# Mutating a minibinder against an Oceanibaculum PAS domain-containing protein

The target is a PAS domain-containing protein from Oceanibaculum.

Target sequence: MEDDGYIPHEDVELDTEVRLESPRLILLHDLWRGKCRDGHLPARRDFDPPEMKEVLGAIFLTEYVPELDDFRYTLIGTEIVKWVGVDNTGRLVGELFGEHGRSFYRLVRTSGKPARIHGTVHWRDKRHVRFELLALPLADDGVTVDRIMGATIYWLESFA

Starting binder: MLLKDYVSEEKAKEIIEEALKQLEKEGFNIEEDLGGEPKHVYVVEFGDKVYLWLIFKNEIIIRMNLEKLIEAIESL

In silico complex, binder last:
């Protein structure tokens, strides 16, 4: 899938084939896919916390903000907060990650398809922190993406 | 797949012991930095490699190359 609006970042790789490595992301992707019906996207209300418990701490949720063509975090799991060091709930993707981040979420919204990004983050001291992020479009009416749900798994690389 | 379902219990213990040894060589203090022994250990095949995913009690995740761990064990 090509998208002229996506703005790459040197430390981050986009994967629209969604070849997931993290077992918890595979679980979330399968759950999302199982809730798609007759070409319709799932709504936020289709997801129950108990069925997501294995990945819940890594979950994030954003809402689309049409006036800004941007996305606002409405939920950030405690695992993400622990790795990032700050709770960014309420903040815009564009404020936090610039055009790279905003354009990635826009790609998911306009395509109506899941997407994966993965790469390296450098805010940790002595060790490489890797991440894998799955973004999943949600639509209350089954068609018009109004939220993006996803999860981010962080890990340290050792003895590679 | 859980490591215990990939190899024998005895081999799984050996692999985990080697993994923790390598982490200590890299400067981790297993108890202080990771909360002790891992609570979950998965084998994950991705690309052309086989990885060990260690999930620790404090939720830190470390990915290691399983093939290299096995080689280290067999070189003893």
């Amino acid at each position: 899938m090509e998208d002229d609006g996506y703005i790459p970042h040197e430390d981050v790789e986009l994967d629209t084939e969604v070849r997931l490595e993290s077992p918890r992301l595979i679980l979330l992707h399968d759950l999302w896919r199982g809730k798609c019906r007759d070409g319709h996207l799932p709504a936020r209300r289709d997801f129950d916390p108990p069925e997501m418990k294995e990945v819940l701490g890594a979950i994030f949720l954003t809402e689309y903000v049409p006036e800004l063509d941007d996305f606002r975090y409405t939920l950030i799991g405690t695992e993400i907060v622990k790795w990032v060091g700050v709770d960014n709930t309420g903040r815009l993707v564009g404020e936090l990650f610039g055009e790279h981040g905003r354009s990635f979420y826009r790609l998911v919204r306009t395509s109506g398809k899941p997407a994966r990004i993965h790469g390296t983050v450098h805010w940790r001291d002595k060790r490489h922190v890797r991440f894998e992020l799955l973004a999943l479009p949600l639509a209350d009416d089954g068609v018009t993406v109004d939220r993006i749900m996803g999860a981010t798994i962080y890990w340290l690389e050792s003895f590679a | 797949m859980l490591l215990k379902d990939y190899v024998s219990e005895e081999k799984a213990k050996e692999i985990i012991e080697e993994a923790l040894k390598q982490l200590e060589k890299e400067g981790f203090n297993i108890e202080e930095d990771l909360g002790g022994e891992p609570k979950h250990v998965y084998v994950v095949e991705f690309g052309d490699k086989v990885y060990l995913w260690l999930i620790f009690k404090n939720e830190i995740i470390i990915r290691m190359n399983l093939e290299k761990l096995i080689e280290a064990i067999e070189s003893l």

All structures and binding outcomes here are predictions, with no affinity measurements behind them.

## L23M, E26M and R63K

Problem: Binder L23 grazes target S158, and E26 hydrogen-bonds to target S158 and F159. In the binder's third strand, R63 forms salt bridges with target E21 and E157. What do L23M, E26M and R63K do together?

Solution: Predicted affinity is far lower, so the start remains the working design. K63 keeps the salt bridges, but M26 loses the hydrogen bonds and M23 has no steady contact. The lost bonds may matter, though no mutation is isolated.

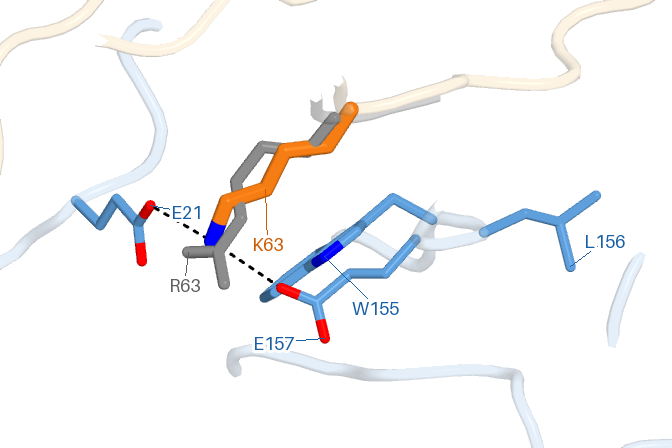
R63K beside target E21, W155 and E157, with the old side chain gray, the new one orange and target residues blue. These views use one predicted model apiece and draw its polar contacts as dashes; the description keeps to bonds found in a majority of the models.

## H40K

Problem: H40, in the binder's first strand, has no lasting target contact. Does H40K change anything?

Solution: Predicted affinity is about the same, and the mutation is set aside. K40 gains a salt bridge with target E54, perhaps offset by the cost of shedding water.

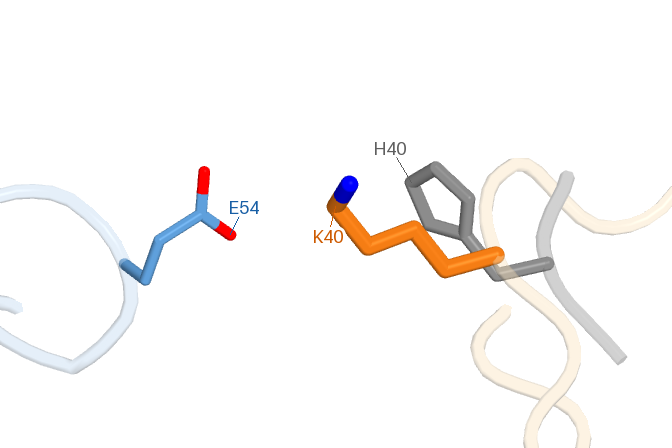
H40K beside target E54.

## E59D

Problem: Binder E59, in the third strand, lies near the similarly charged target E79. How does the shorter acid of E59D fare?

Solution: The candidate scores about level and is not kept. D59 forms a salt bridge with target K82, but probably still repels E79.

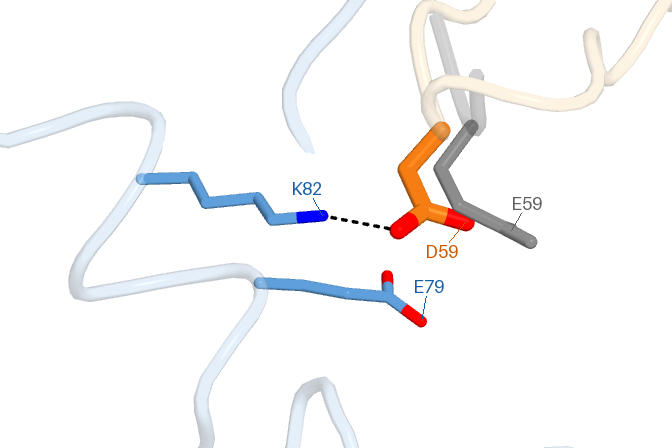
E59D with target E79 and K82.

## R63L, K68R and L69R

Problem: Besides forming salt bridges, binder R63 rests against target W155. In the binder's third helix, K68 and L69 touch target F159. What follows from R63L, K68R and L69R?

Solution: The combination is predicted to diminish binding greatly. No reliable pose emerges, so the loss of charge at binder position 63 is only one possible cause.

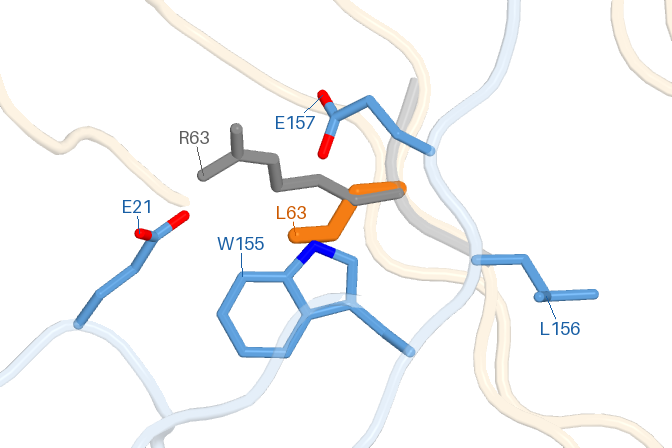
R63L laid onto the earlier design's pose, with target E21, W155 and E157.

## F28Y, H40K and E59D

Problem: Binder loop residue F28 lies against target R127 and L156, H40 lacks a steady partner, and E59 sits near target E79. What happens when F28Y joins H40K and E59D?

Solution: Predicted affinity is higher, and this candidate becomes the working design. Y28 hydrogen-bonds to target R127, while K40 and D59 pair with target E54 and K82. The new hydroxyl plausibly helps, but F28Y is never tested alone and may depend on its companions.

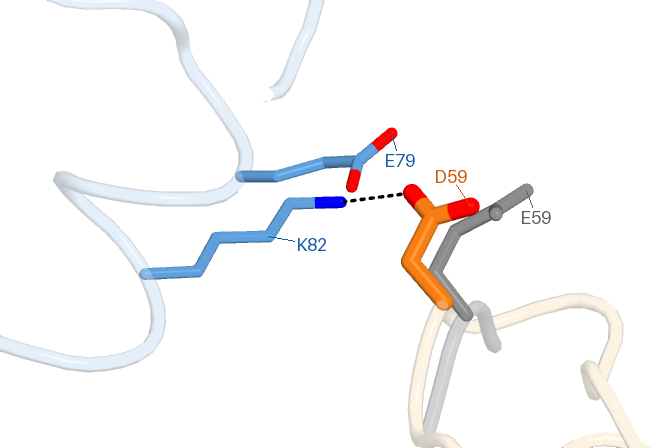
E59D beside target E79 and K82.

## Q22I, N58E and I61F

Problem: Binder Q22 touches target F159, and loop residue N58 brushes target K82. Third-strand I61 contacts target W155 and pairs with the backbone of target L156. How do Q22I, N58E and I61F compare?

Solution: This candidate is far inferior by the score. F61 adds contacts with target E79 and I153, and E58 makes a backbone hydrogen bond to K82, but binder Y42, V44 and W53 lose packing around target E21 and P23. The larger ring may shift the binder, although the mutations cannot be separated here.

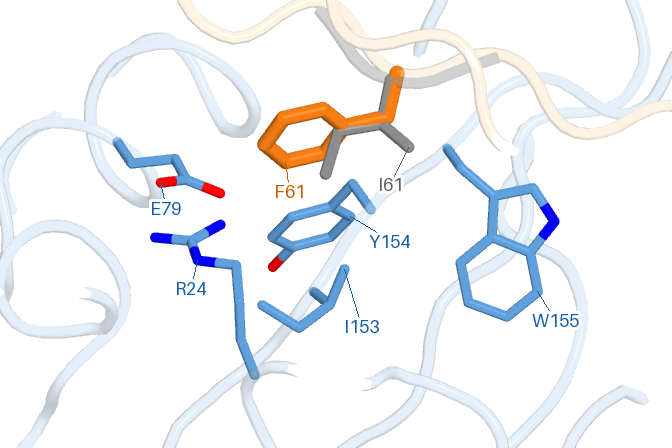
I61F among target R24, E79, I153, Y154 and W155.

## I62V

Problem: In the working design, third-strand I62 only skims target L156 and S158. What does trimming it with I62V do?

Solution: Predicted affinity is lower. Binder V62 and Y28 both settle against target L156, and further contacts appear elsewhere, so the contacts do not explain the decline.

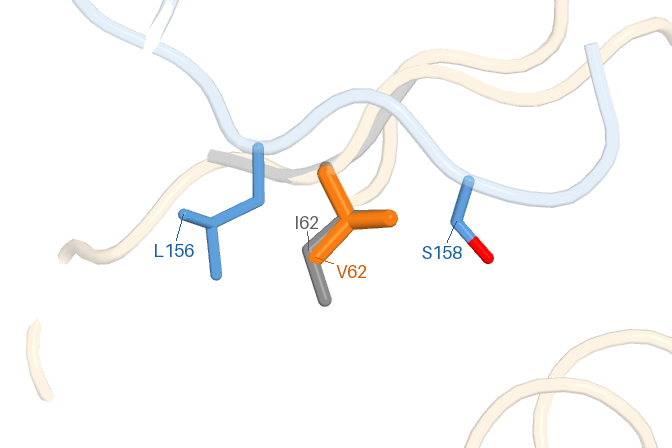
I62V with target L156 and S158.

## D59M, M64Y and N65L

Problem: Along the binder's third strand, D59 pairs with target K82, M64 touches target S158 and F159, and N65 bonds to the F159 backbone. What comes of D59M, M64Y and N65L?

Solution: Predicted affinity is much lower, and the binder cannot be placed with confidence. Added bulk and lost polar groups might disturb the strand pairing.

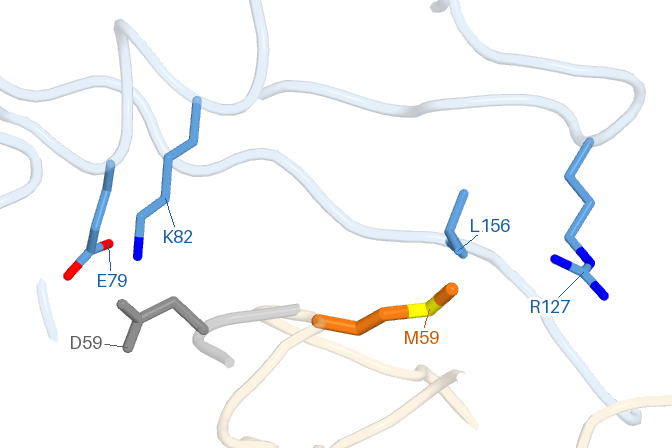
D59M laid onto the earlier design's pose, with target E79, K82, R127 and L156.

## Y28D

Problem: Binder Y28 leans on target R127 and hydrogen-bonds to it. How does Y28D, an acid near that arginine, fare?

Solution: The mutation is predicted to diminish binding. D28 hardly reaches R127, and binder D59 loses its salt bridge with target K82. Reach and ring surface seem to matter more here than opposite charge.

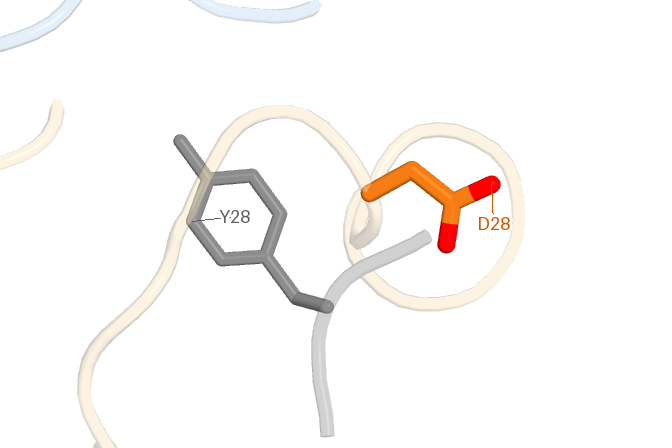
Y28D, with the old binder laid onto the new pose and no target residue near enough to draw.

## D59N

Problem: Binder D59 is close to both acidic E79 and basic K82 on the target. What happens when D59N removes its charge?

Solution: Predicted affinity is essentially unchanged, and D59 stays. N59 only grazes E79, and losing both the attraction and the repulsion may roughly cancel out.

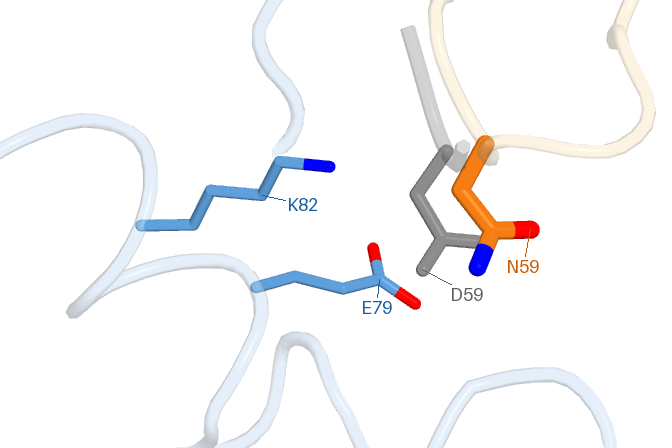
D59N with target E79 and K82.

## R63F

Problem: Binder R63 bridges target E21 and E157 and touches W155, but also lies near the target's positive R130. What does the aromatic ring of R63F bring?

Solution: By the score, the candidate is far inferior. It has no dependable pose, as with the combination containing R63L, which suggests that this acidic site needs a positive side chain.

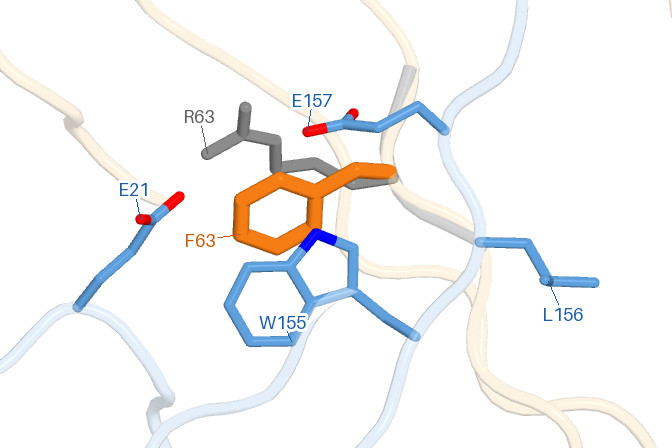
R63F laid onto the earlier design's pose, with target E21, W155 and E157.

## I61T

Problem: Binder I61 rests on target W155 and shares backbone hydrogen bonding with target L156. What is the effect of the smaller, polar side chain of I61T?

Solution: The mutation is predicted to boost binding and enters the working design. T61 keeps those contacts, while binder F46 and I55 gain packing with target R19 and R24. Some packing on target E21 and I153 is lost. A smaller branched residue may let the sheet settle differently, though the contacts give no clear cause.

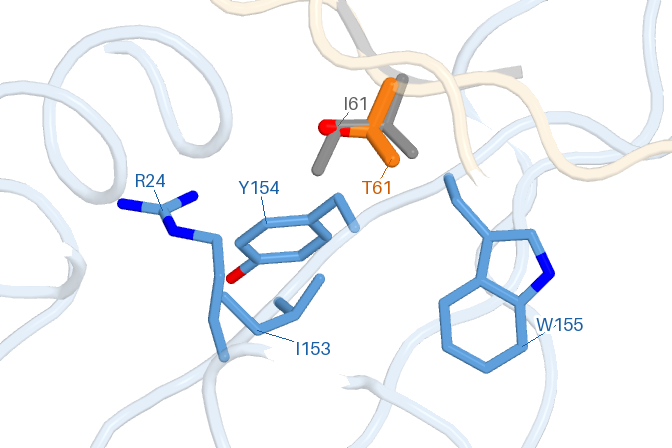
I61T among target R24, I153, Y154 and W155.

## E26N, V44F and M64Q

Problem: Binder E26 and M64 both engage target S158 and F159, while first-strand V44 touches target P23. Where do E26N, V44F and M64Q lead?

Solution: Predicted affinity is far lower. N26 scarcely reaches S158, F44 contacts target E21 and I26 instead of P23, and Q64 retains the old partners. Losing the E26 hydrogen bonds may contribute, as in the first candidate, but so may the other mutations.

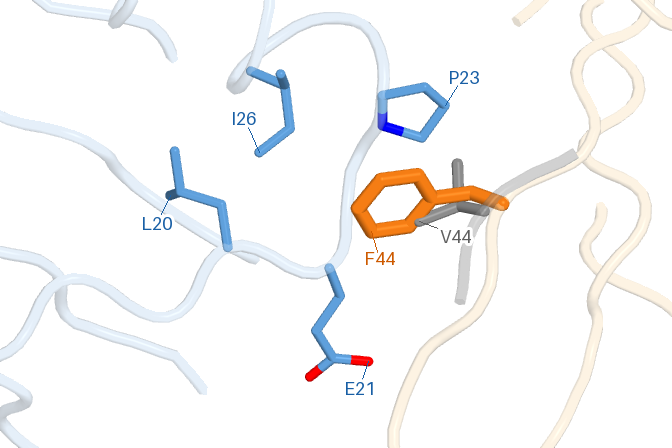
V44F with target L20, E21, P23 and I26.

## W53H

Problem: W53, in the binder's second strand, spans target E21, S22, P23 and W155. How does W53H compare?

Solution: It is predicted to diminish binding sharply. H53 touches and hydrogen-bonds to E21 but loses the other partners. A polar bond apparently cannot replace the broad surface of tryptophan.

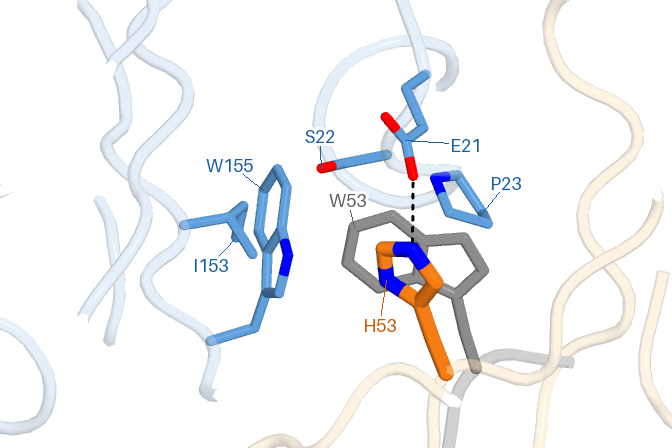
W53H among target E21, S22, P23, I153 and W155.

## L23I, N65L and L69T

Problem: Binder L23 brushes target S158, N65 hydrogen-bonds with target F159 and A160, and L69 lies against F159. What results from L23I, N65L and L69T?

Solution: The candidate is inferior by the score. None of the new residues holds a steady contact, and binder Q22, M64 and K68 also lose their packing with F159. The target's tail probably shifts out of its seat.

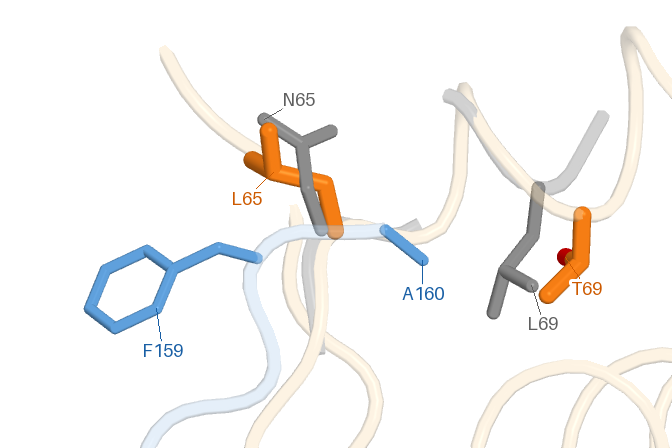
N65L and L69T with target F159 and A160.

## Q22I

Problem: Q22, in the binder's first helix, touches target F159. What does Q22I do alone?

Solution: Predicted affinity holds about steady, and Q22 stays. I22 touches F159 too, so either side chain seems adequate. This points toward N58E or I61F in the earlier combination, although the working design has since changed.

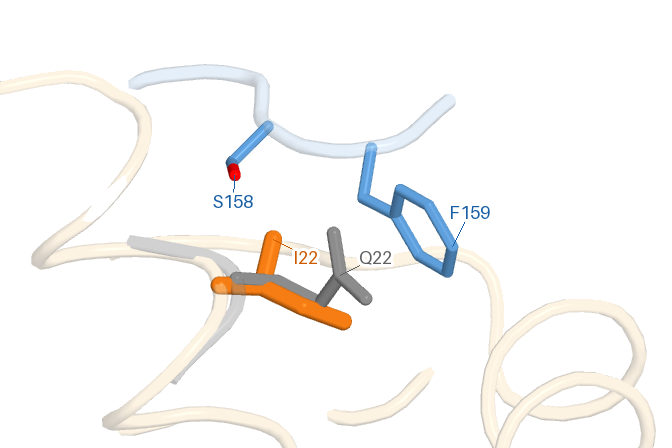
Q22I with target S158 and F159.

## Q22K, M64Y and L69D

Problem: Binder Q22, M64 and L69 all contact target F159. How does the design respond to Q22K, M64Y and L69D?

Solution: Predicted affinity is lower. K22 and D69 have no lasting contact, Y64 touches only target S158, and binder N65 loses its backbone bond with F159. Charged groups probably make poor neighbours for that ring, though the bulk of Y64 may also count.

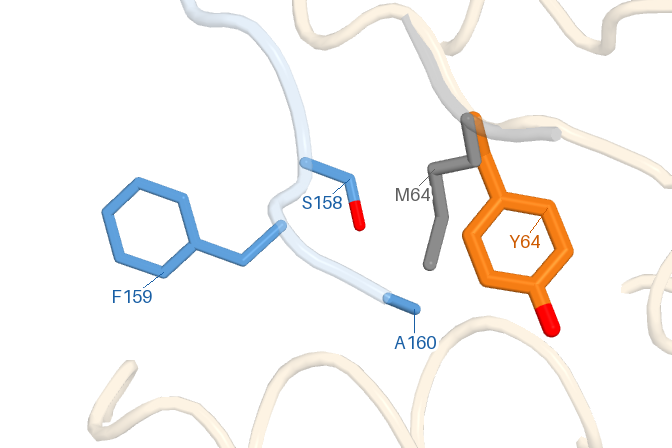
M64Y with target S158, F159 and A160.

## The final design

The best design carries F28Y, H40K, E59D and I61T. Its predicted affinity is far higher than that of the start, and its interface is modelled with confidence.

Final binder: MLLKDYVSEEKAKEIIEEALKQLEKEGYNIEEDLGGEPKKVYVVEFGDKVYLWLIFKNDITIRMNLEKLIEAIESL

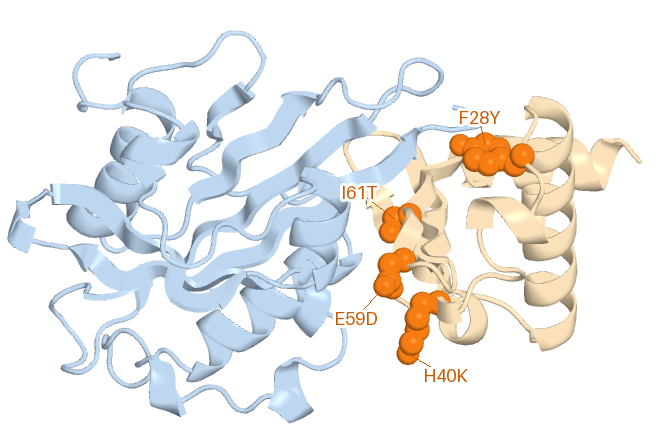
The whole final complex, with the target pale blue, the binder pale orange and side chains that differ from the start as orange spheres.

## What this target wants

The predictions favor a binder strand whose positions 61, 63 and 65 pair with the backbone of target L156, S158 and F159. The clearest side-chain preferences are arginine at 63, bridging target E21 and E157, and tryptophan at 53, covering target E21 to P23 and W155. Threonine is preferred to isoleucine at 61, isoleucine to valine at 62, and tyrosine at 28 suits target R127.

Combined mutations suggest, less firmly, keeping binder E26 and N65 for hydrogen bonding, and nonpolar M64 and L69 around target F159. Binder positions 22, 40 and 59 tolerate the single changes tried, and an added salt bridge at 40 or 59 alone does little for predicted affinity.

The predictions disfavor a hydrophobic replacement at binder position 63, a smaller ring at 53, a short acid at 28, and combinations that strip the packing from target F159.